# Fitting a three-helix minibinder to a DUF4843 domain, one trial at a time

The target is a DUF4843 domain-containing protein from Cyclobacteriaceae, possibly just one domain of the full sequence. The binder is a 67-residue helical minibinder. Every structure here is predicted, and every verdict on binding is a model's estimate from those predicted interfaces, not a laboratory measurement.

Target sequence: MKNIGLTILLLIAVFSFSSCEKEEPKPNYFYSFKVNGVQKEFKANNDAGITFLEDGPNRFTLFNMVTGDNLSKNAMIMSFRNQEQIQLGLTYIMQNPIMVNGTLAPSIALVYFDENGKEYGATLLQSSNPGAADDCSFKITDFTTEGSTGEFEGVLFDLADPRPLDQRIPLLITEGKFFLPNFVSNL

Starting binder sequence: MVSEEEWEEIEELLEEFKENLEDEELAKEVAKLLEKIEEKVGDDAEYFRVIQKMAEFMILLRRRKRR

The predicted pose of the binder on its target:
């Protein structure tokens, strides 16, 4: 239906107004989440999106939620690596990269930059930090030619915090939601 | 552990790719170097930095598709 099925929106107007072309409505891309219970809501800029890199034996999915031209302020990065294609509706969780029956378990990380550029992450390598309490999860619930819809959350920490891990104060990301454009790349 | 030379190399390749978005071989070079660096990551600070470099790369790949 889309390209030709939306002919009614794009092409029929041609017969009525020959000199008038109607543009296809742009998707309302967005992302939102709560930081320690405080709602943040952003319209996605042109650099925001989900890249599915499918070159080679590993699949790598990275999505950026960026408001401005600066990747390091008011930005969220979700990194996902898996040997299999991402499965819709499945919640992926943070875990060490381990082999299960010859297949590498999925790995994810979540990075947040606040309005001042301060960095928080759920990125800990548990092999170097056995008591790490950071965590994140996400899922994609819908995938179309216009974009992907999904949810995310996490327990993030300031990497520059010098305190022992059990004394650091987490930054909680809750009620994460997005609708972002898809980009598939084979390089 | 990732060497300073490797960090400088990925910075230079990303800058070169930014100026030559249609160069497919350069994109493959960036991807290959990022994979190499990721395999050598020895602590959380390096991992955090790799995620940022991958994000820069993925944004450039998206810009290529729009242009």
């Amino acid at each position: 239906m889309k390209n030709i099925g939306l002919t009614i929106l794009l092409l029929i107007a041609v017969f009525s107004f020959s000199s008038c072309e109607k543009e296809e409505p742009k998707p309302n891309y967005f992302y939102s989440f709560k930081v320690n219970g405080v709602q943040k809501e952003f319209k996605a800029n042109n650099d925001a999106g989900i890249t599915f890199l499918e070159d080679g034996p590993n699949r790598f999915t990275l999505f950026n939620m960026v408001t401005g031209d600066n990747l390091s302020k008011n930005a969220m990065i979700m990194s996902f690596r898996n040997q299999e294609q991402i499965q819709l509706g499945l919640t992926y969780i943070m875990q060490n990269p381990i082999m299960v029956n010859g297949t590498l378990a999925p790995s994810i990380a979540l990075v947040y930059f606040d309005e001042n550029g301060k960095e928080y992450g759920a990125t800990l390598l548990q092999s170097s930090n056995p008591g790490a309490a950071d965590d994140c999860s996400f899922k994609i619930t819908d995938f179309t030619t216009e974009g992907s819809t999904g949810e995310f959350e996490g327990v993030l920490f300031d990497l520059a915090d010098p305190r022992p891990l059990d004394q650091r104060i987490p930054l909680l990301i809750t009620e994460g939601k997005f609708f972002l454009p898809n980009f598939v790349s084979n390089l | 552990m990732v060497s300073e030379e490797e960090w400088e190399e990925i910075e230079e390749l990303l800058e070169e790719f930014k100026e030559n978005l249609e160069d497919e071989e350069l994109a493959k070079e960036v991807a290959k170097l990022l994979e190499k660096i990721e395999e050598k990551v020895g602590d959380d600070a390096e991992y955090f930095r790799v995620i940022q470099k991958m994000a820069e790369f993925m944004i450039l790949l998206r810009r290529r598709k729009r242009r």

In the starting pose, helix 3 of the binder does most of the work. Its middle lies over target strands, where binder Met58 packs against target Thr51, Leu53, Phe60 and Leu62, and binder Phe48 reaches Val111, Glu119, Thr123 and Leu159. Toward its end, binder Arg62, Arg63 and Arg66 gather around target Asn46 and Asp47. Helix 2 adds binder Glu38, which forms a salt bridge with target Arg81.

Each trial changes the best design so far, called the reference. A mutation is carried forward only if the new design is predicted to bind better.

## Trial 1: Lys65, near the end of helix 3

Can an aromatic, more weakly basic side chain do lysine's job here? With histidine in place of Lys65, predicted binding is about unchanged, so the reference keeps lysine.

Lys65 packs on target Ser185, and its side chain hydrogen-bonds to the backbone of Val184. His65 gives up both and packs on target Phe183 instead. One aromatic contact may roughly make up for the lost polar ones.

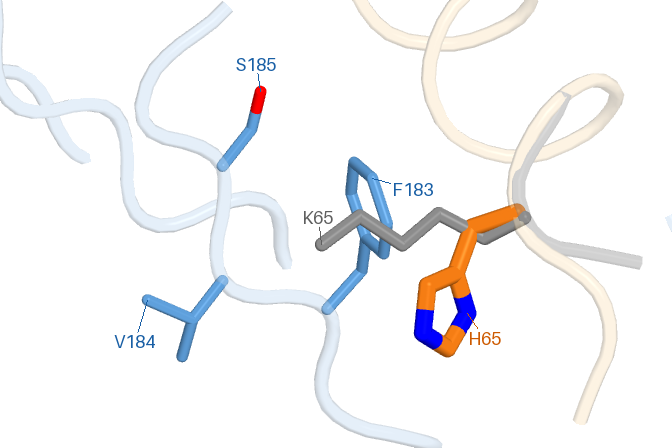
Histidine in place of Lys65, with the old side chain gray, the new one orange and target residues Phe183, Val184 and Ser185 blue. These views use one predicted model apiece and draw its polar contacts as dashes; a bond that most other predictions lack is treated as absent in the text.

## Trial 2: Tyr47 and Phe48, early in helix 3

What happens when two neighboring aromatics change together, with leucine in place of Tyr47 and tryptophan in place of Phe48? The pair brings a predicted loss, and neither mutation is kept.

Leu47 still packs on target Thr123, as Tyr47 does. Trp48 keeps Val111, Glu119 and Leu159 and adds Phe113, but loses Thr123. Farther along the helix, binder Met58 loses target Phe60. Tryptophan's extra bulk may fit less well, though the trial cannot separate the two mutations.

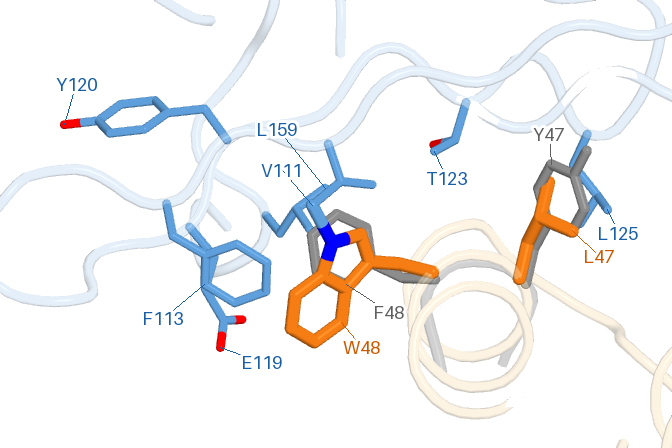
Leucine in place of Tyr47 and tryptophan in place of Phe48, near target residues Val111, Phe113, Glu119 and Thr123.

## Trial 3: Arg62, facing the Asp47 loop

Could a large aromatic replace a long, charged side chain at this spot? Phenylalanine in place of Arg62 is predicted to diminish binding severely, and arginine stays.

Arg62 packs on target Gly49 and Phe183, while its side chain hydrogen-bonds to Thr51, Asn64 and the backbone of Asp47. Phe62 still packs on Gly49 and Phe183, and also on Asp47 and Ala48, but its side chain cannot hydrogen-bond. That is a likely reason for the drop. The binder also shifts: Asp44 gains contacts with target Ser127 and Ser128, while Ile59 loses Asp47 and Leu71.

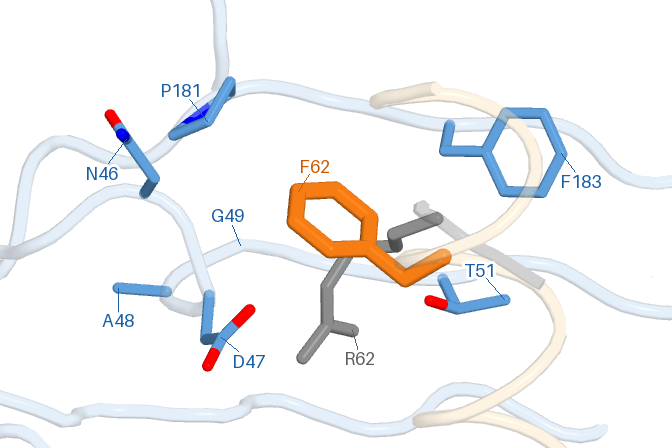
Phenylalanine in place of Arg62, beside target residues Asp47, Ala48, Gly49 and Phe183.

## Trial 4: Glu38 and Ile51, on facing helices

Can helix 2 turn greasy while helix 3 turns polar, with phenylalanine in place of Glu38 and serine in place of Ile51? Together they produce a large predicted loss, and both are dropped.

Glu38 gives up its salt bridge with target Arg81, and Phe38 packs on target Phe60 instead. At position 51, isoleucine packs on target Ser79, whereas the smaller serine hardly reaches it. The pose moves, and binder Ala55 and Met58 lose target Ile77 and Phe60. Losing both a charge pair and greasy bulk plausibly hurts, but the share of each is unknown.

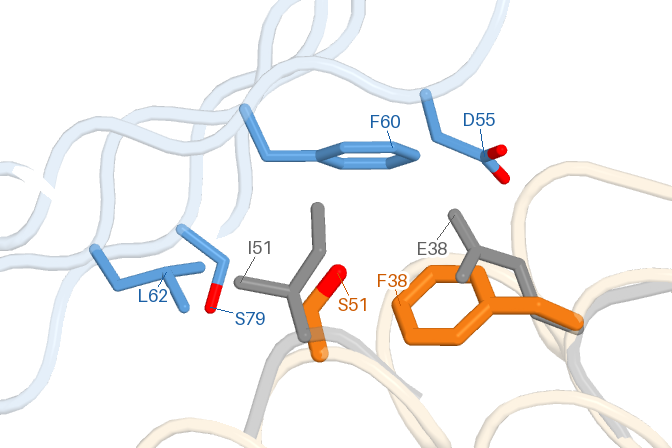
Phenylalanine in place of Glu38 and serine in place of Ile51, with the old binder laid onto the new pose near target residues Phe60 and Ser79.

## Trial 5: Ile59, in the second half of helix 3

How much does one greasy side chain matter here? Replacing Ile59 with alanine is predicted to weaken binding greatly, so isoleucine remains.

Ile59 packs on target Asp47, Asn64 and Leu71. Ala59 makes no steady contact with the target. Binder Met58 also loses Phe60, and Arg66 no longer packs on Asn46. As this is a single mutation, the loss can be assigned to it, most simply because alanine is too small to fill the same space.

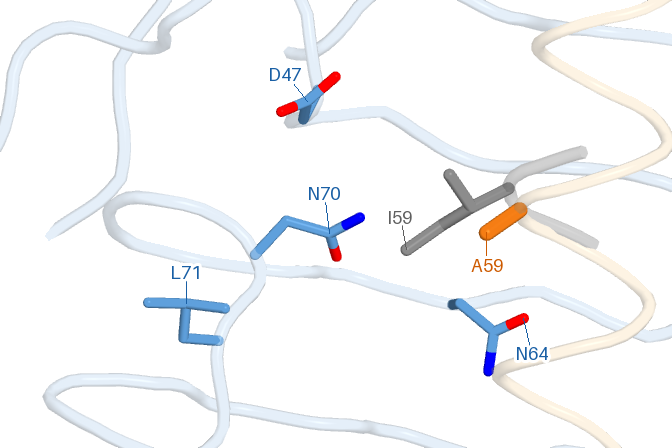
Alanine in place of Ile59, near target residues Asp47, Asn64 and Leu71.

## Trial 6: Ala27 and Gln52, on helices 2 and 3

Would more bulk on one helix and a positive charge on the other help, with leucine in place of Ala27 and lysine in place of Gln52? The prediction is a steep fall in binding, and the reference is unchanged.

Lys52 keeps target Phe113 and gains a salt bridge with Glu119. Leu27 packs on target Ser185, where Ala27 only grazes Leu187. Yet the pose shifts, and binder Met58 and Leu61 lose target Phe60 and Leu187. The new salt bridge evidently does not make up for the rest, and the contacts do not show which mutation is at fault.

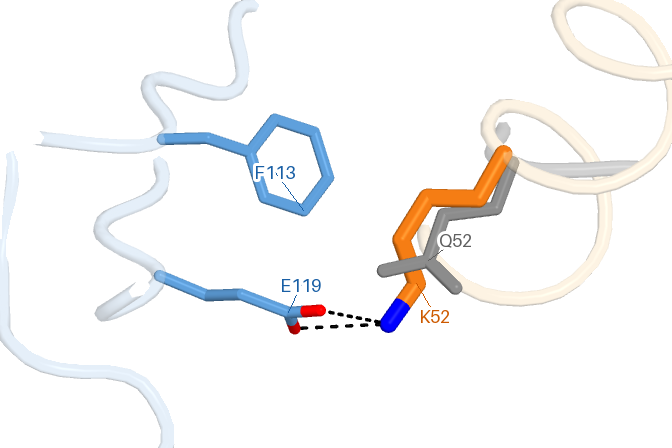
Lysine in place of Gln52, beside target residues Phe113 and Glu119.

## Trial 7: Met58 and Arg66, along helix 3

Does lysine suit both a greasy site and a charged one, in place of Met58 and of Arg66? Predicted binding drops sharply, and neither lysine is adopted.

Lys58 still packs on target Thr51 and Leu53 and picks up Asn64, but it loses Phe60 and Leu62. Lys66 loses the salt bridge with target Asp47 and the side-chain hydrogen bond to the backbone of Asn46, leaving only a faint touch on Phe183. A charged group among greasy neighbors is a plausible problem at 58, though the loss at 66 may matter as much.

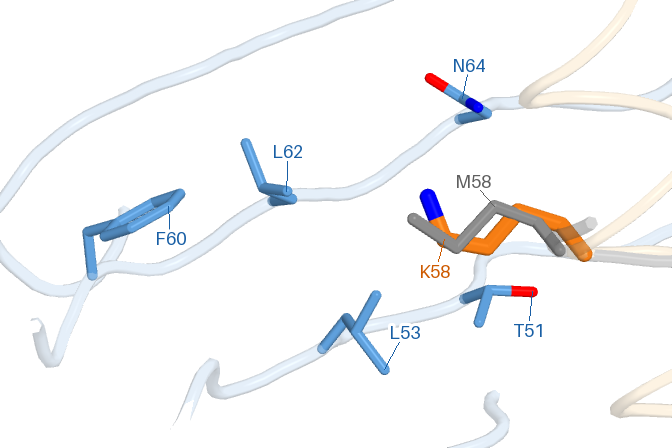
Lysine in place of Met58, near target residues Thr51, Leu53, Phe60, Leu62 and Asn64.

## Trial 8: Glu24, at the edge of helix 2

Can a residue at the rim of the interface gain from being greasy? Isoleucine in place of Glu24 is predicted to diminish binding, and glutamate is retained.

Both side chains only brush target Leu187. The visible changes lie elsewhere: binder Met58 loses target Phe60, and Leu61 loses Leu187. Contacts at position 24 itself do not explain the result.

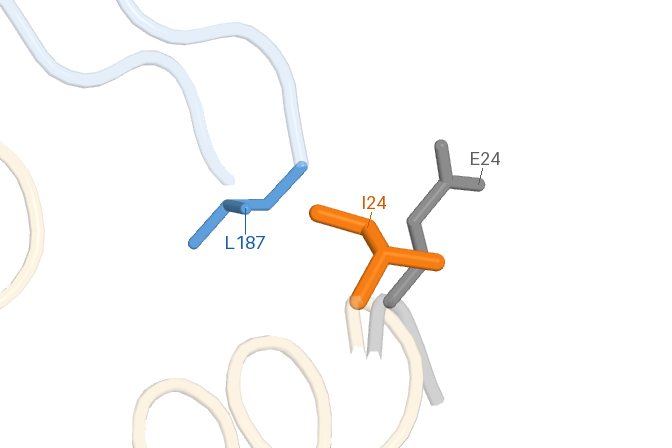
Isoleucine in place of Glu24, near target residue Leu187.

## Trial 9: Ala45, at the start of helix 3

Can a mutation matter where the binder does not touch its target? Lysine in place of Ala45 yields a predicted gain, and it joins the reference.

Neither Ala45 nor Lys45 has a steady target contact, so the contacts offer no explanation. All that is certain is that a small neutral residue has become a long, positively charged one.

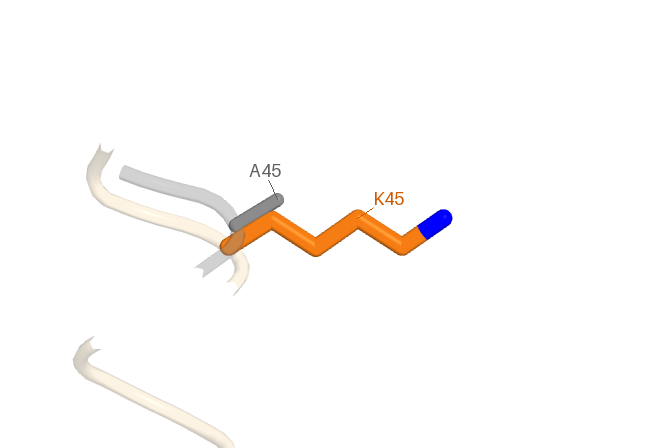
Lysine in place of Ala45, with no target residue close enough to be drawn.

## Trial 10: Ile51, over the target's strands

Does a larger, aromatic side chain improve on isoleucine? Tyrosine in place of Ile51 is predicted to cost a great deal of binding, so isoleucine stays alongside Lys45.

Tyr51 still packs on target Ser79 and adds Ala109. On contacts alone it looks at least as good, so they do not account for the loss. Tyrosine's greater size may suit the site poorly.

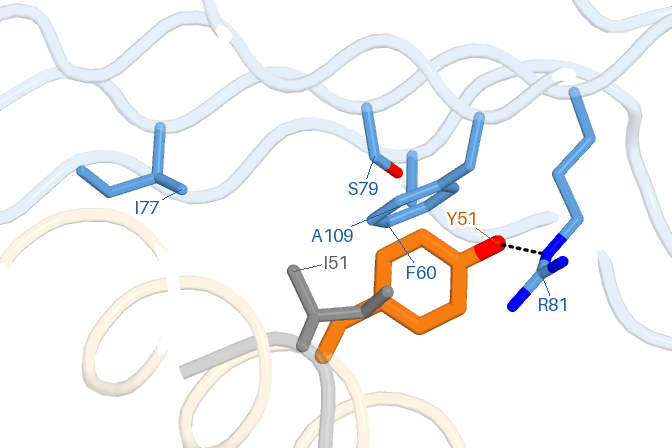
Tyrosine in place of Ile51, near target residues Ser79 and Ala109.

## Trial 11: Met58 and Arg63, along helix 3

Can uncharged polar side chains work at both sites, with glutamine in place of Met58 and asparagine in place of Arg63? This pair, too, is predicted to bind far less well, and it is not carried forward.

Gln58 packs on target Thr51 and hydrogen-bonds to it, but loses Phe60 and Leu62. Asn63 has no charge to pair with target Asp47 and barely reaches it. The pose shifts, and although binder Arg62 gains hydrogen bonds to the backbone of Asp47 and Gly49, Gln52 loses its hydrogen bond to Glu119. Lost greasy contact and lost charge pairing could both contribute.

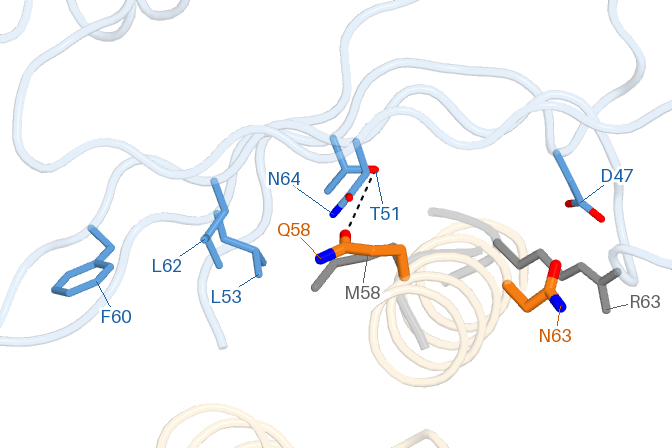
Glutamine in place of Met58 and asparagine in place of Arg63, near target residues Asp47, Thr51, Phe60 and Leu62.

## Trial 12: Leu61, in the second half of helix 3

Does it matter which of two equally greasy side chains sits here? Apparently so: isoleucine in place of Leu61 gives a predicted loss, and leucine is kept.

Leu61 packs on target Phe183, while Ile61 packs on Leu187. Binder Arg62 gains hydrogen bonds to Thr51, Asn64 and the backbone of Asp47 but loses one to the backbone of Ala48. Met58 loses Phe60, and Lys65 loses Phe183. The two side chains are alike in size and polarity, so the difference probably lies in shape.

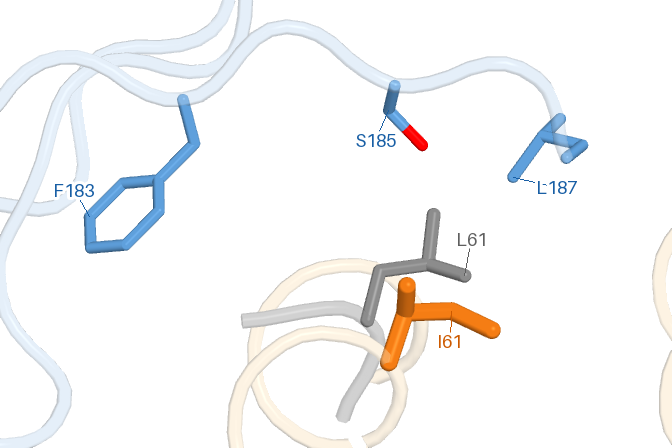
Isoleucine in place of Leu61, near target residues Phe183 and Leu187.

## Trial 13: Glu39 and Ala55, on helices 2 and 3

Can methionine add useful bulk in place of both Glu39 and Ala55? The double mutation is predicted to reduce binding, and the reference stands.

Met39 packs on target Val100, where Glu39 packs on Asn101. Met55 keeps Ile77 but trades Leu62 for Asn64, and binder Ile59 loses its own contact with Asn64. Methionine may be too large for the space alanine occupies, but the contribution of Met39 cannot be ruled out.

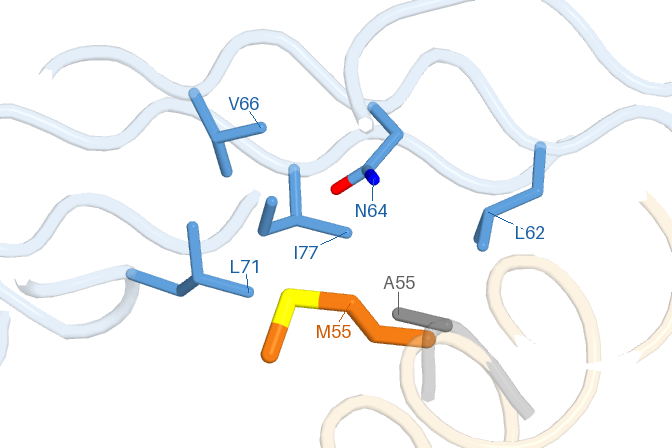
Methionine in place of Ala55, near target residues Leu62, Asn64 and Ile77.

## Trial 14: Ile51 and Met54, over the target's strands

What if methionine replaces Ile51 while asparagine replaces Met54? Binding is predicted to suffer badly, and both original residues remain.

In the reference, Ile51 packs on target Ser79 and Met54 on Phe60. For the new pair, the model does not settle on a reliable placement, so the new contacts cannot be read. Polar asparagine is a doubtful partner for Phe60, but that is only a partial guess.

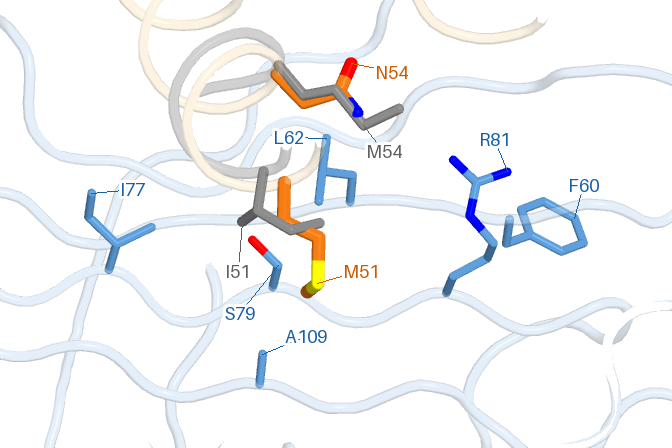
Methionine in place of Ile51 and asparagine in place of Met54, near target residues Phe60 and Ser79.

## Trial 15: Val50 and Met58, on helix 3

Can two greasy residues be exchanged for other greasy ones, with phenylalanine in place of Val50 and isoleucine in place of Met58? The pair is predicted to boost binding, and both mutations enter the reference.

Val50 has no steady target contact, but Phe50 packs on target Ile8. Ile58 keeps Thr51 and Leu62, gives up Phe60, and gains Leu11 and Phe15. The binder shifts, bringing helix 2 onto the target's first helix: Ala27 meets Ile12, Lys28 meets Leu9, and Ala31 meets Ile8. Binder Phe57 and Lys65 lose Leu187 and Phe183. The added greasy contact probably helps, though credit cannot be divided between the two mutations.

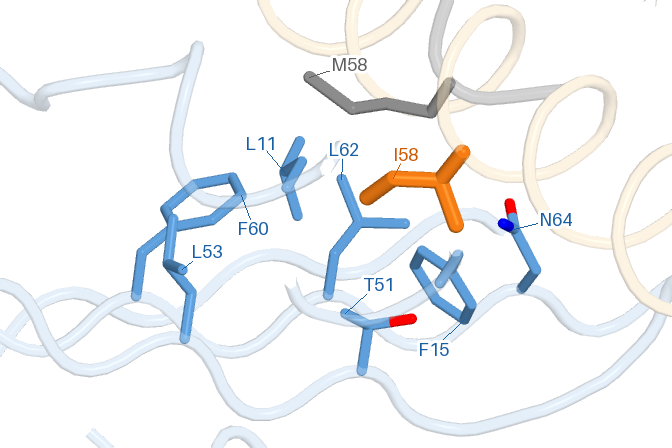
Isoleucine in place of Met58, near target residues Leu11, Phe15, Thr51, Phe60 and Leu62.

## The final design

The overall best is the reference after Trial 15, which carries Lys45, Phe50 and Ile58. It is predicted to bind far better than the starting design.

Final binder sequence: MVSEEEWEEIEELLEEFKENLEDEELAKEVAKLLEKIEEKVGDDKEYFRFIQKMAEFIILLRRRKRR

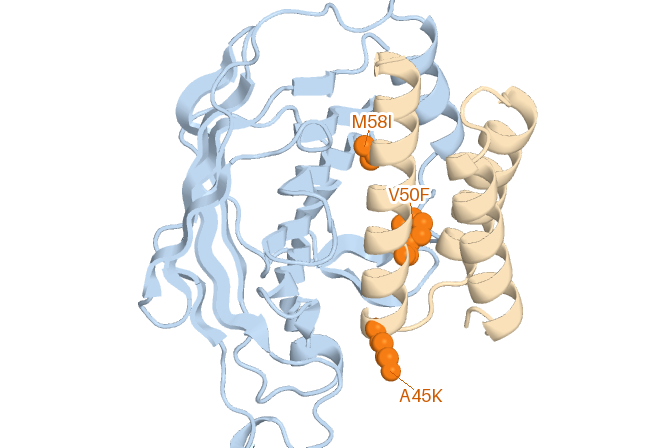
The whole final complex, with the target pale blue, the binder pale orange and the side chains that differ from the start shown as orange spheres.

## What this target wants from a binder

The predictions favor a greasy stripe along helix 3, flanked by well-placed charges. Position 59 needs more than alanine, and position 61 prefers leucine to isoleucine. Isoleucine is the best residue tried at 51: tyrosine fails there alone, and serine and methionine fail in pairs. Position 58 seems to want a greasy side chain, since lysine and glutamine appear in losing pairs and isoleucine in a winning one. Phe50 may help by reaching the target's first helix.

Around target Asp47, the predictions favor arginine. The case is clearest at 62, where phenylalanine alone does great harm, and more tentative at 63 and 66, which were only tested in pairs. Glu38, opposite target Arg81, also looks worth keeping. Position 65 tolerates either lysine or histidine.

What to avoid is polar or charged groups facing the greasy strands, and extra bulk at 51 and perhaps 55. New contacts are no guarantee either: Tyr51 and Lys52 both gain some in designs predicted to be far worse. Finally, residues with little or no target contact still count, as Glu24 and Lys45 show, for reasons these contacts leave open.